# Mutations in a minibinder against a Cytophagales cadherin domain-containing protein

The target is a cadherin domain-containing protein from a Cytophagales bacterium.

Target sequence: MIGFNTTILEDTPNGTVIGTVTANDLDNDPLTFAIVAGDSETTFRIDATSGEVTVANTDLLDAATTPQYVLTVEVTDGEFTAETTVVIEVDAVTGISDELLETLVAYPNPTEGMLRIRADFLVDHPEAELTVFNARGLEVPVTINRSSADQFELQLRDLVSGVYYVRVQVDGAHRNMMITKY

Starting binder sequence: SREEARRIGELLREFVEENDLEFEQQQEVGEAFEDEVEGGGEELREILEEYSEEDAEEFYEELREILQ

Predicted starting complex, target first:
Amino acid sequence: MIGFNTTILEDTPNGTVIGTVTANDLDNDPLTFAIVAGDSETTFRIDATSGEVTVANTDLLDAATTPQYVLTVEVTDGEFTAETTVVIEVDAVTGISDELLETLVAYPNPTEGMLRIRADFLVDHPEAELTVFNARGLEVPVTINRSSADQFELQLRDLVSGVYYVRVQVDGAHRNMMITKY
Amino acid sequence: SREEARRIGELLREFVEENDLEFEQQQEVGEAFEDEVEGGGEELREILEEYSEEDAEEFYEELREILQ
């Protein structure tokens, strides 16, 4: 009888299979699996037949509150019972949400040479980085200044006219914004 | 003219925004746009039509008005 150890993110969706407890019966009797300890709030579920462990309640996954579950899984053939341990580590999700990234605005677009990129959330992210690519996907050098806590100014005057993409990278996530320079 | 270049850029931005193009789709459109500006071809129209025939038709109607 073999348990498993795994690591999951605190935003792992309900229904996600995170591992399988395996057992063999010498008589080929049907086996029944159950979580008997370590999960008083039913954060996880085990399939009684297959031994697959799934996330049952994503909202309960919180790395700051419960960074580790140590589950006791019982298997029985109706006559004999065995136990194994499943260890589940819960890691925090990193990265800014897509919803916040969508608040980025770039103006003027089209631009003659000066471009501003602004969002309220940038005040909380001094580590934010910007990169400019041309229409072929090649990085091009651009003077970029953080003109205020919530804004960058980019100098595009020296670029040939065309389509460019500004990538804003923040907290492990990014957004690309298409800009036309004329 | 510079004013024409600006207005044409606005048409491209508007098409991208109206059709909620994903980044890869924006790259396809942007590359085709630059190819057409350099003596181009018909590829841009075909690409825009894949996303919206109505919006592609409007794009070229407005482009024709700008270039007159």

All structures and outcomes here are computed by a prediction model, not measured, and real binding may differ.

## Trial 1: Ala5Ser

Ala5, in the binder's first helix, only grazes the target's Tyr182. With serine in its place, predicted affinity is essentially unchanged, so the starting design remains the reference, the best design so far. Ser5 meets the ring just as lightly, and its hydroxyl appears to add little.

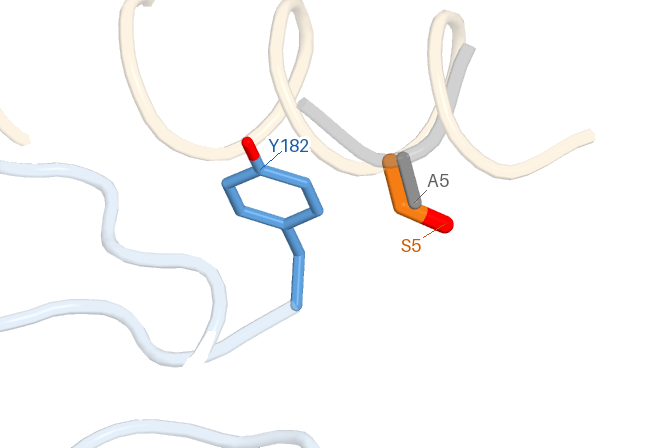
Ala5Ser beside the target's Tyr182, with the old side chain in gray, the new one in orange and the target in blue. Here and below, any dashes link polar atoms that lie close in one sampled model; only those that persist from model to model count as bonds in the text.

## Trial 2: Glu10Arg

Further along the first helix, Glu10 rests against the target's Pro110. Arginine here ranks level with the reference and is not adopted. It keeps the proline contact, which probably depends on the side chain's methylene groups more than on its charge.

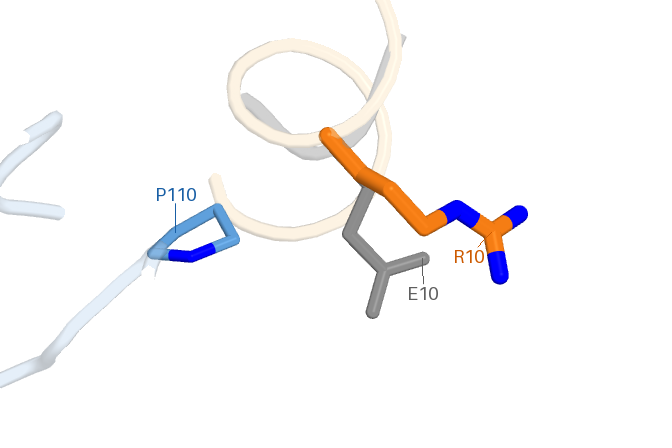
Glu10Arg with the target's Pro110.

## Trial 3: Arg6Glu

The binder's Arg6 lies against the target's Tyr182. Changing it to glutamate is predicted to impair binding, and the mutation is dropped. No reliable pose emerges, but arginine's long chain and flat, positive tip plausibly suit an aromatic ring better than a shorter acid does.

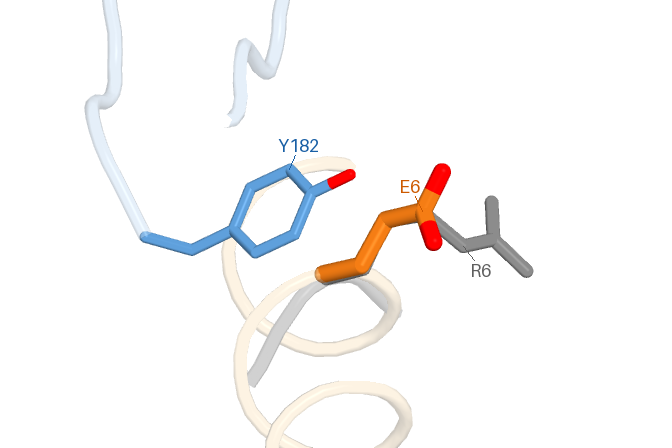
Arg6Glu with the target's Tyr182.

## Trial 4: Glu31Ile

In the binder's second helix, Glu31 packs against the target's Arg136 and forms a salt bridge with it. Isoleucine raises predicted affinity, and this design becomes the reference. Ile31 gives up the charge pair but touches Ala135 as well as Arg136. Nonpolar packing on this target loop seems to be worth more than the salt bridge, perhaps because water competes for exposed charges.

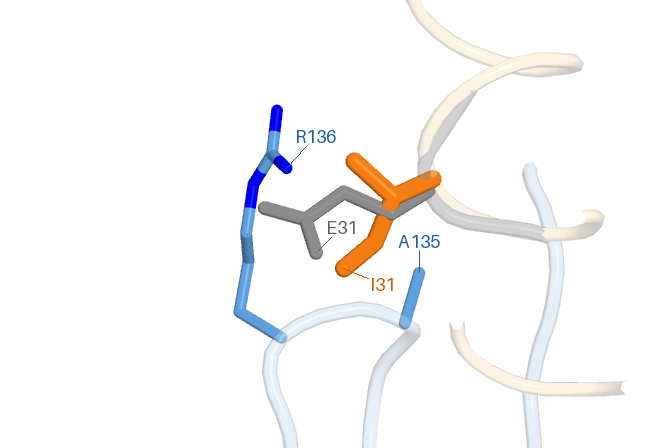
Glu31Ile with the target's Ala135 and Arg136.

## Trial 5: Leu12Asn

Leu12, in the first helix, contacts Met178 on a strand of the target. When it becomes asparagine, predicted affinity falls sharply, and leucine is retained. The mutant cannot be placed with confidence. A polar amide is probably a poor partner for methionine, since burying it costs hydrogen bonds to water.

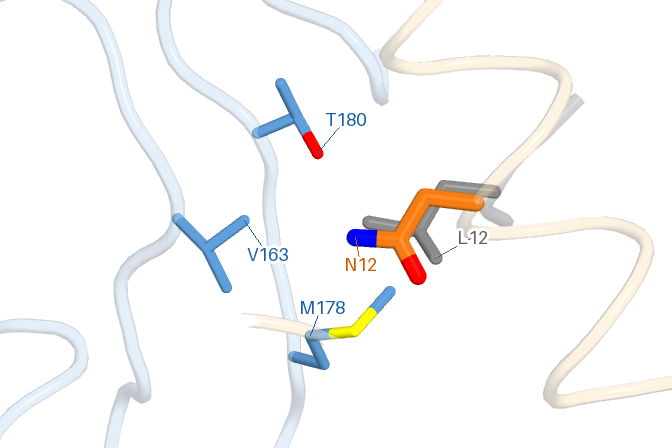
Leu12Asn with the target's Val163, Met178 and Thr180.

## Trial 6: Phe23Val

Phe23, in the second helix, sits against the target's Tyr165 and Asn176. The valine variant ranks far below the reference and is discarded. Its pose is uncertain, but so short a side chain is unlikely to cover the surface that the ring spans.

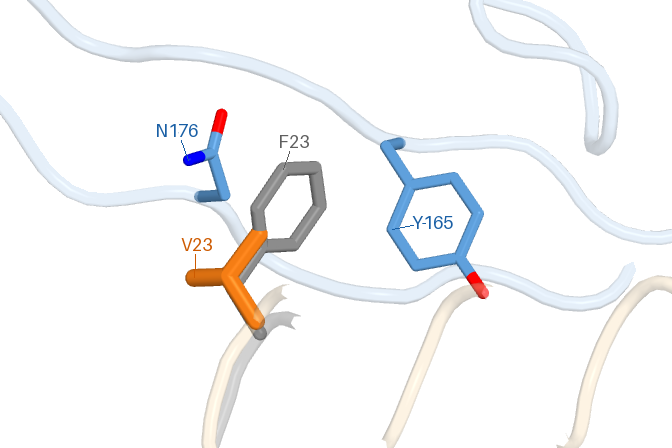
Phe23Val with the target's Tyr165 and Asn176.

## Trial 7: Phe23Leu

The same phenylalanine, packed against the target's Tyr165 and Asn176, is now replaced by leucine. This is predicted to impair binding, though less than valine, and Phe23 stays. Leu23 still reaches both target residues. The order of phenylalanine, leucine and valine suggests that the site rewards size, and possibly an aromatic face next to the tyrosine.

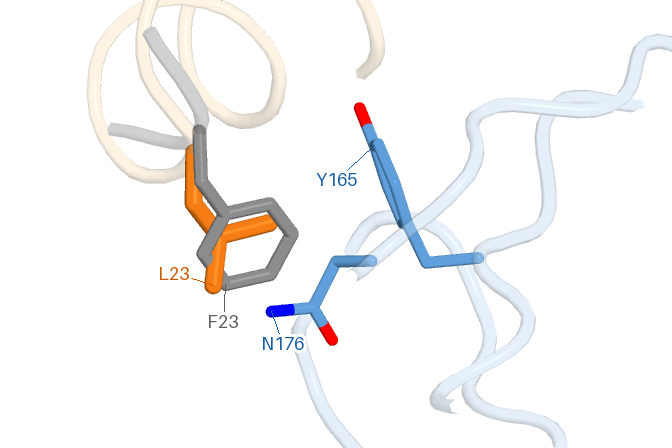
Phe23Leu with the target's Tyr165 and Asn176.

## Trial 8: Leu12Ile

Here Leu12, a partner of the target's Met178, is exchanged for its isomer isoleucine. A large drop in predicted affinity follows, leaving the reference unchanged. Ile12 still touches Met178, but the binder's Phe33 loses its contact with the target's Val163. Branching next to the backbone may disturb how the two helices sit on the target. Taken with the asparagine result, this points to a need for both leucine's nonpolar character and its shape.

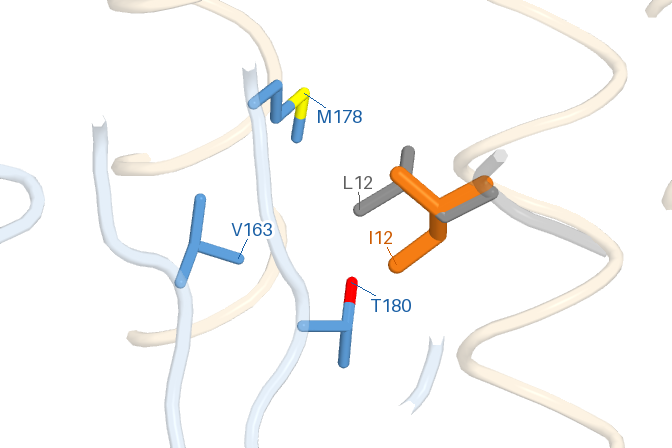
Leu12Ile with the target's Val163, Met178 and Thr180.

## Trial 9: Arg2Glu

Near the start of the first helix, Arg2 lies against the target's Glu112 and makes a salt bridge to it. The design with glutamate ranks lower and is set aside. Glu2 brings a negative charge close to Glu112, so the likely cause is an attraction turned into a repulsion.

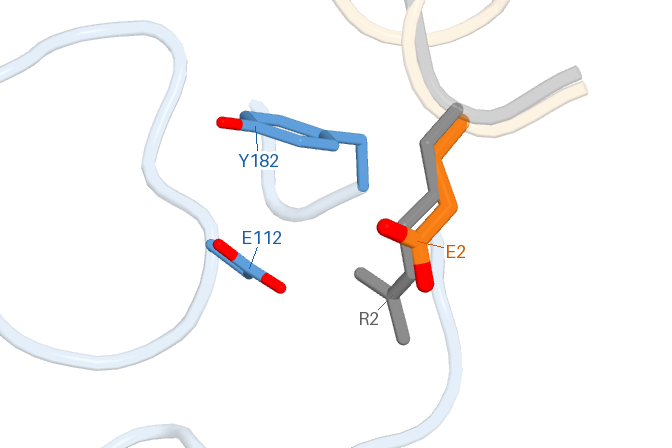
Arg2Glu with the target's Glu112 and Tyr182.

## Trial 10: Val16Met

Val16, in the first helix, also packs against the target's Met178. Methionine here is predicted to impair binding severely, so valine is kept. Without a dependable pose the cause is unclear, although the longer side chain may not fit a space that valine already fills.

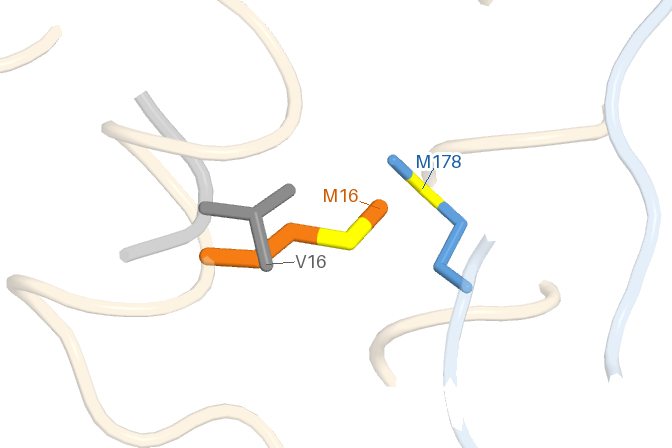
Val16Met with the target's Met178.

## Trial 11: Ala5Val

In the current reference, the binder's Ala5 packs against the target's Tyr182. Substituting valine lowers predicted affinity steeply, and the mutation is rejected. The model settles on no trustworthy pose, leaving no contacts to explain why valine costs so much more than serine did.

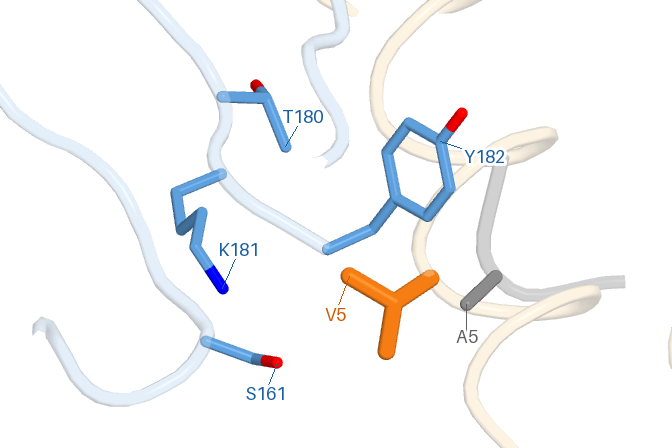
Ala5Val with the target's Ser161, Thr180, Lys181 and Tyr182.

## Trial 12: Arg13Leu

Arg13, in the first helix, touches the target's Asn109 and hydrogen-bonds to its backbone. Leucine is predicted to improve binding greatly, and it joins Ile31 in the new reference. The hydrogen bond is lost, but Leu13 packs against the target's Asn109, Pro110, Met178 and Thr180, while the binder's Arg6 gains contact with Pro110. The leucine probably fills a largely nonpolar space between loop and strand, extending the patch formed by the binder's Leu12 and Val16.

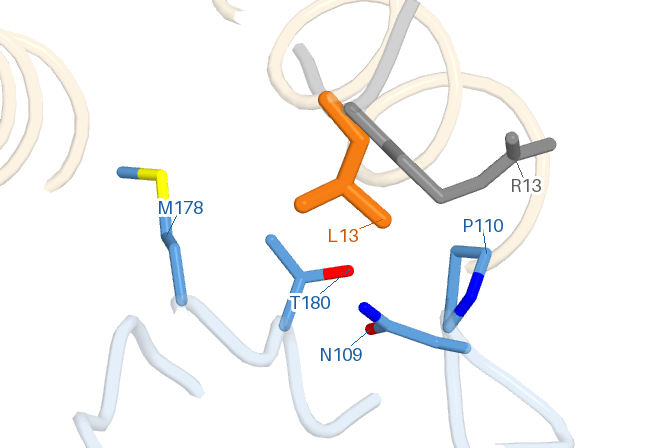
Arg13Leu with the target's Asn109, Pro110, Met178 and Thr180.

## Trial 13: Phe33Ile

Phe33, in the second helix, rests on the target's Val163. With isoleucine the design ranks much lower, and phenylalanine stays. Ile33 makes no lasting contact with the target. The binder's Glu34 also parts from Ala135 and Gly162, and its Arg6 from Pro110, although its Ala5 now packs against Tyr182. These scattered changes suggest that the ring both reaches Val163 and helps to seat the whole binder.

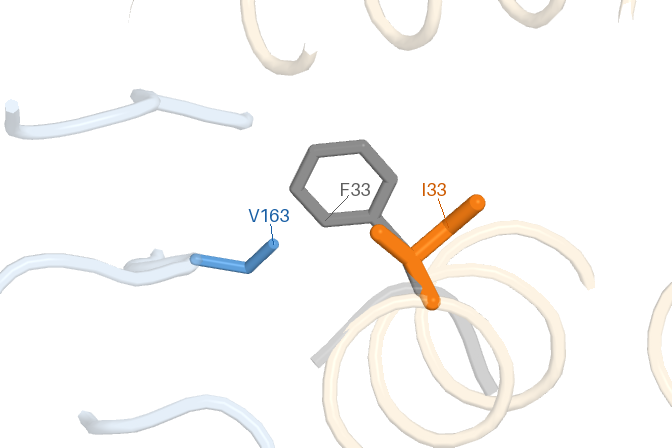
Phe33Ile with the target's Val163.

## Trial 14: Glu10Asp

The binder's Glu10, still against the target's Pro110, is shortened to aspartate. Predicted affinity holds steady, and the reference keeps glutamate. Asp10 maintains the contact, as arginine did, so neither length nor charge seems to matter much here.

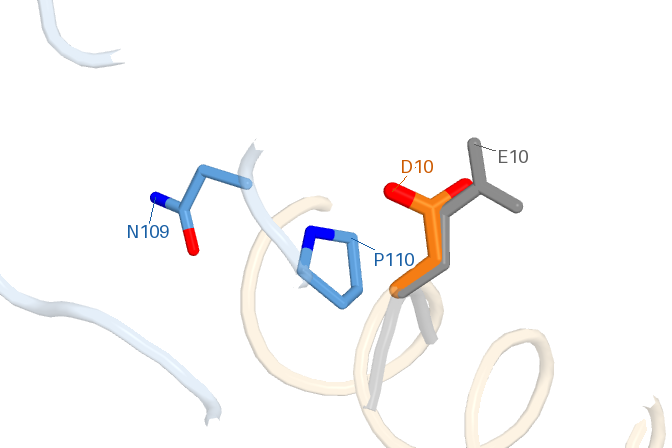
Glu10Asp with the target's Asn109 and Pro110.

## Trial 15: Ala5Thr

In the reference containing Leu13, Ala5 only brushes the target's Tyr182. Threonine leaves the ranking about where it was and is not carried forward. Thr5 packs against the tyrosine without evident benefit. Because threonine resembles valine in shape, bulk alone is a doubtful explanation for the valine result. Polarity may matter, but the two were also tested on different references.

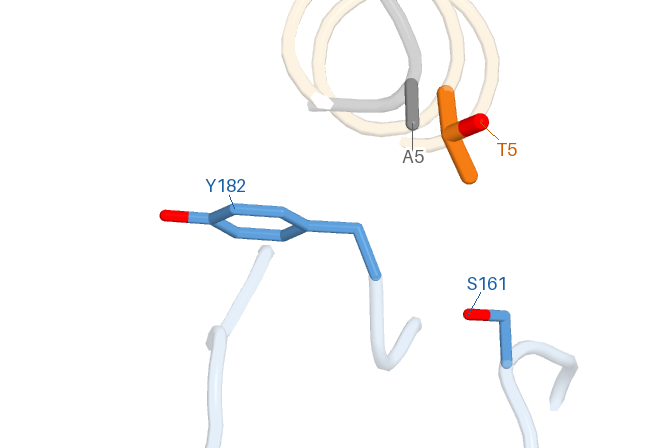
Ala5Thr with the target's Ser161 and Tyr182.

## Trial 16: Glu34Arg

Glu34, in the second helix, contacts the target's Ala135, Gly162 and Val163 and hydrogen-bonds to the Val163 backbone. On reversal of its charge with arginine, predicted affinity falls heavily, so glutamate is retained. Arg34 keeps only the Ala135 packing and places a positive charge near the target's Arg136. The binder's Ile31 comes away from Ala135 and Arg136, and its Gln27 loses a backbone hydrogen bond with Tyr165. Repulsion and the lost hydrogen bond to Val163 probably loosen this helix together.

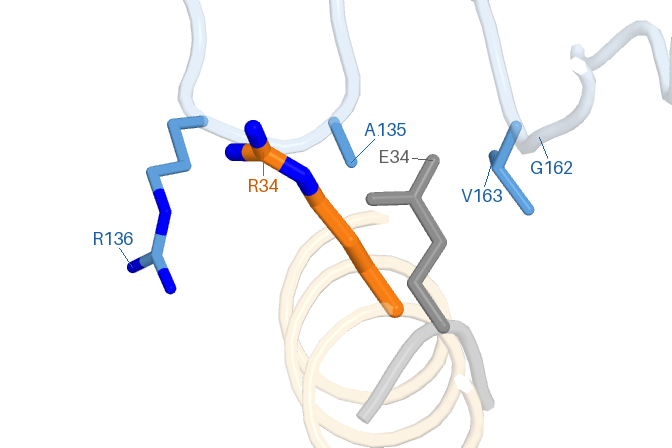
Glu34Arg with the target's Ala135, Arg136, Gly162 and Val163.

## Trial 17: Gly41Lys

Gly41 lies in a binder loop and has no persistent contact with the target. Lysine is predicted to improve binding, and the variant becomes the reference. Lys41 makes no stable contact either, so the interface does not explain the gain. It might restrain the loop or offset some of the binder's negative charge.

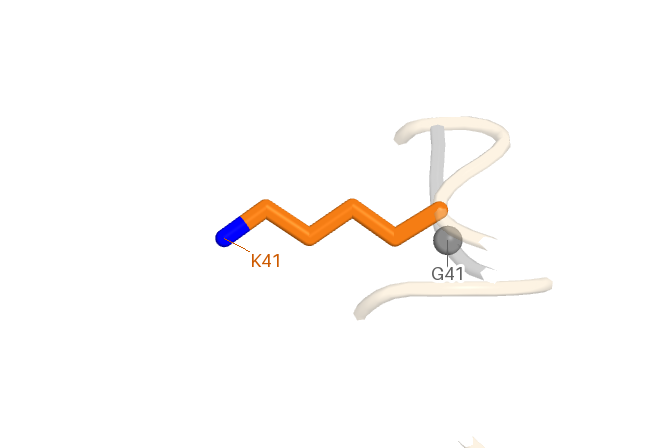
Gly41Lys, with no target residue close enough to be drawn.

## The final design

The best design carries Arg13Leu + Glu31Ile + Gly41Lys. It ranks far above the starting design, and its interface is predicted with confidence.

Final binder sequence: SREEARRIGELLLEFVEENDLEFEQQQEVGIAFEDEVEGGKEELREILEEYSEEDAEEFYEELREILQ

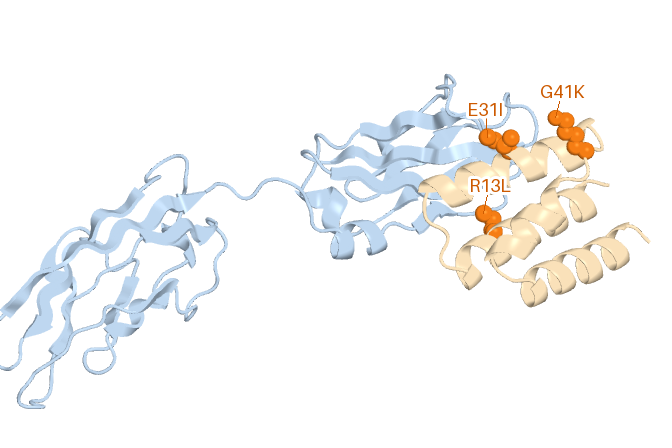
The final complex, with the target in pale blue, the binder in pale orange and the side chains that differ from the start as orange spheres.

## What the target wants from a binder

The predictions favor a closely fitted nonpolar patch over the target's Met178, supplied by the binder's Leu12, Leu13 and Val16. Leucine at position 13, which also reaches the target's Asn109, Pro110 and Thr180, gives the largest predicted gain. Hydrophobicity alone is not enough: isoleucine at 12 and methionine at 16 are strongly disfavored, as is polar asparagine at 12.

On the second helix, the model prefers aromatic rings to smaller aliphatic groups, with Phe23 against the target's Tyr165 and Asn176, and Phe33 against its Val163. Isoleucine is favored over glutamate at position 31, beside the target's Ala135 and Arg136. The binder's Gln26 and Gln27 make backbone hydrogen bonds with the target's Tyr165, but neither was varied.

Around this core, the predictions favor keeping Arg2 opposite the target's Glu112, Arg6 on its Pro110 and Tyr182, and Glu34 at its Val163 backbone. In the final model, Glu34 and the untested Asp35 both form salt bridges with the target's Arg136. Charge reversal at binder positions 2, 6 and 34 is best avoided. Position 10 accepts either charge, and position 5 tolerates alanine, serine or threonine, while valine there is disfavored. Away from the interface, lysine is preferred to glycine at position 41, for reasons the contacts do not reveal.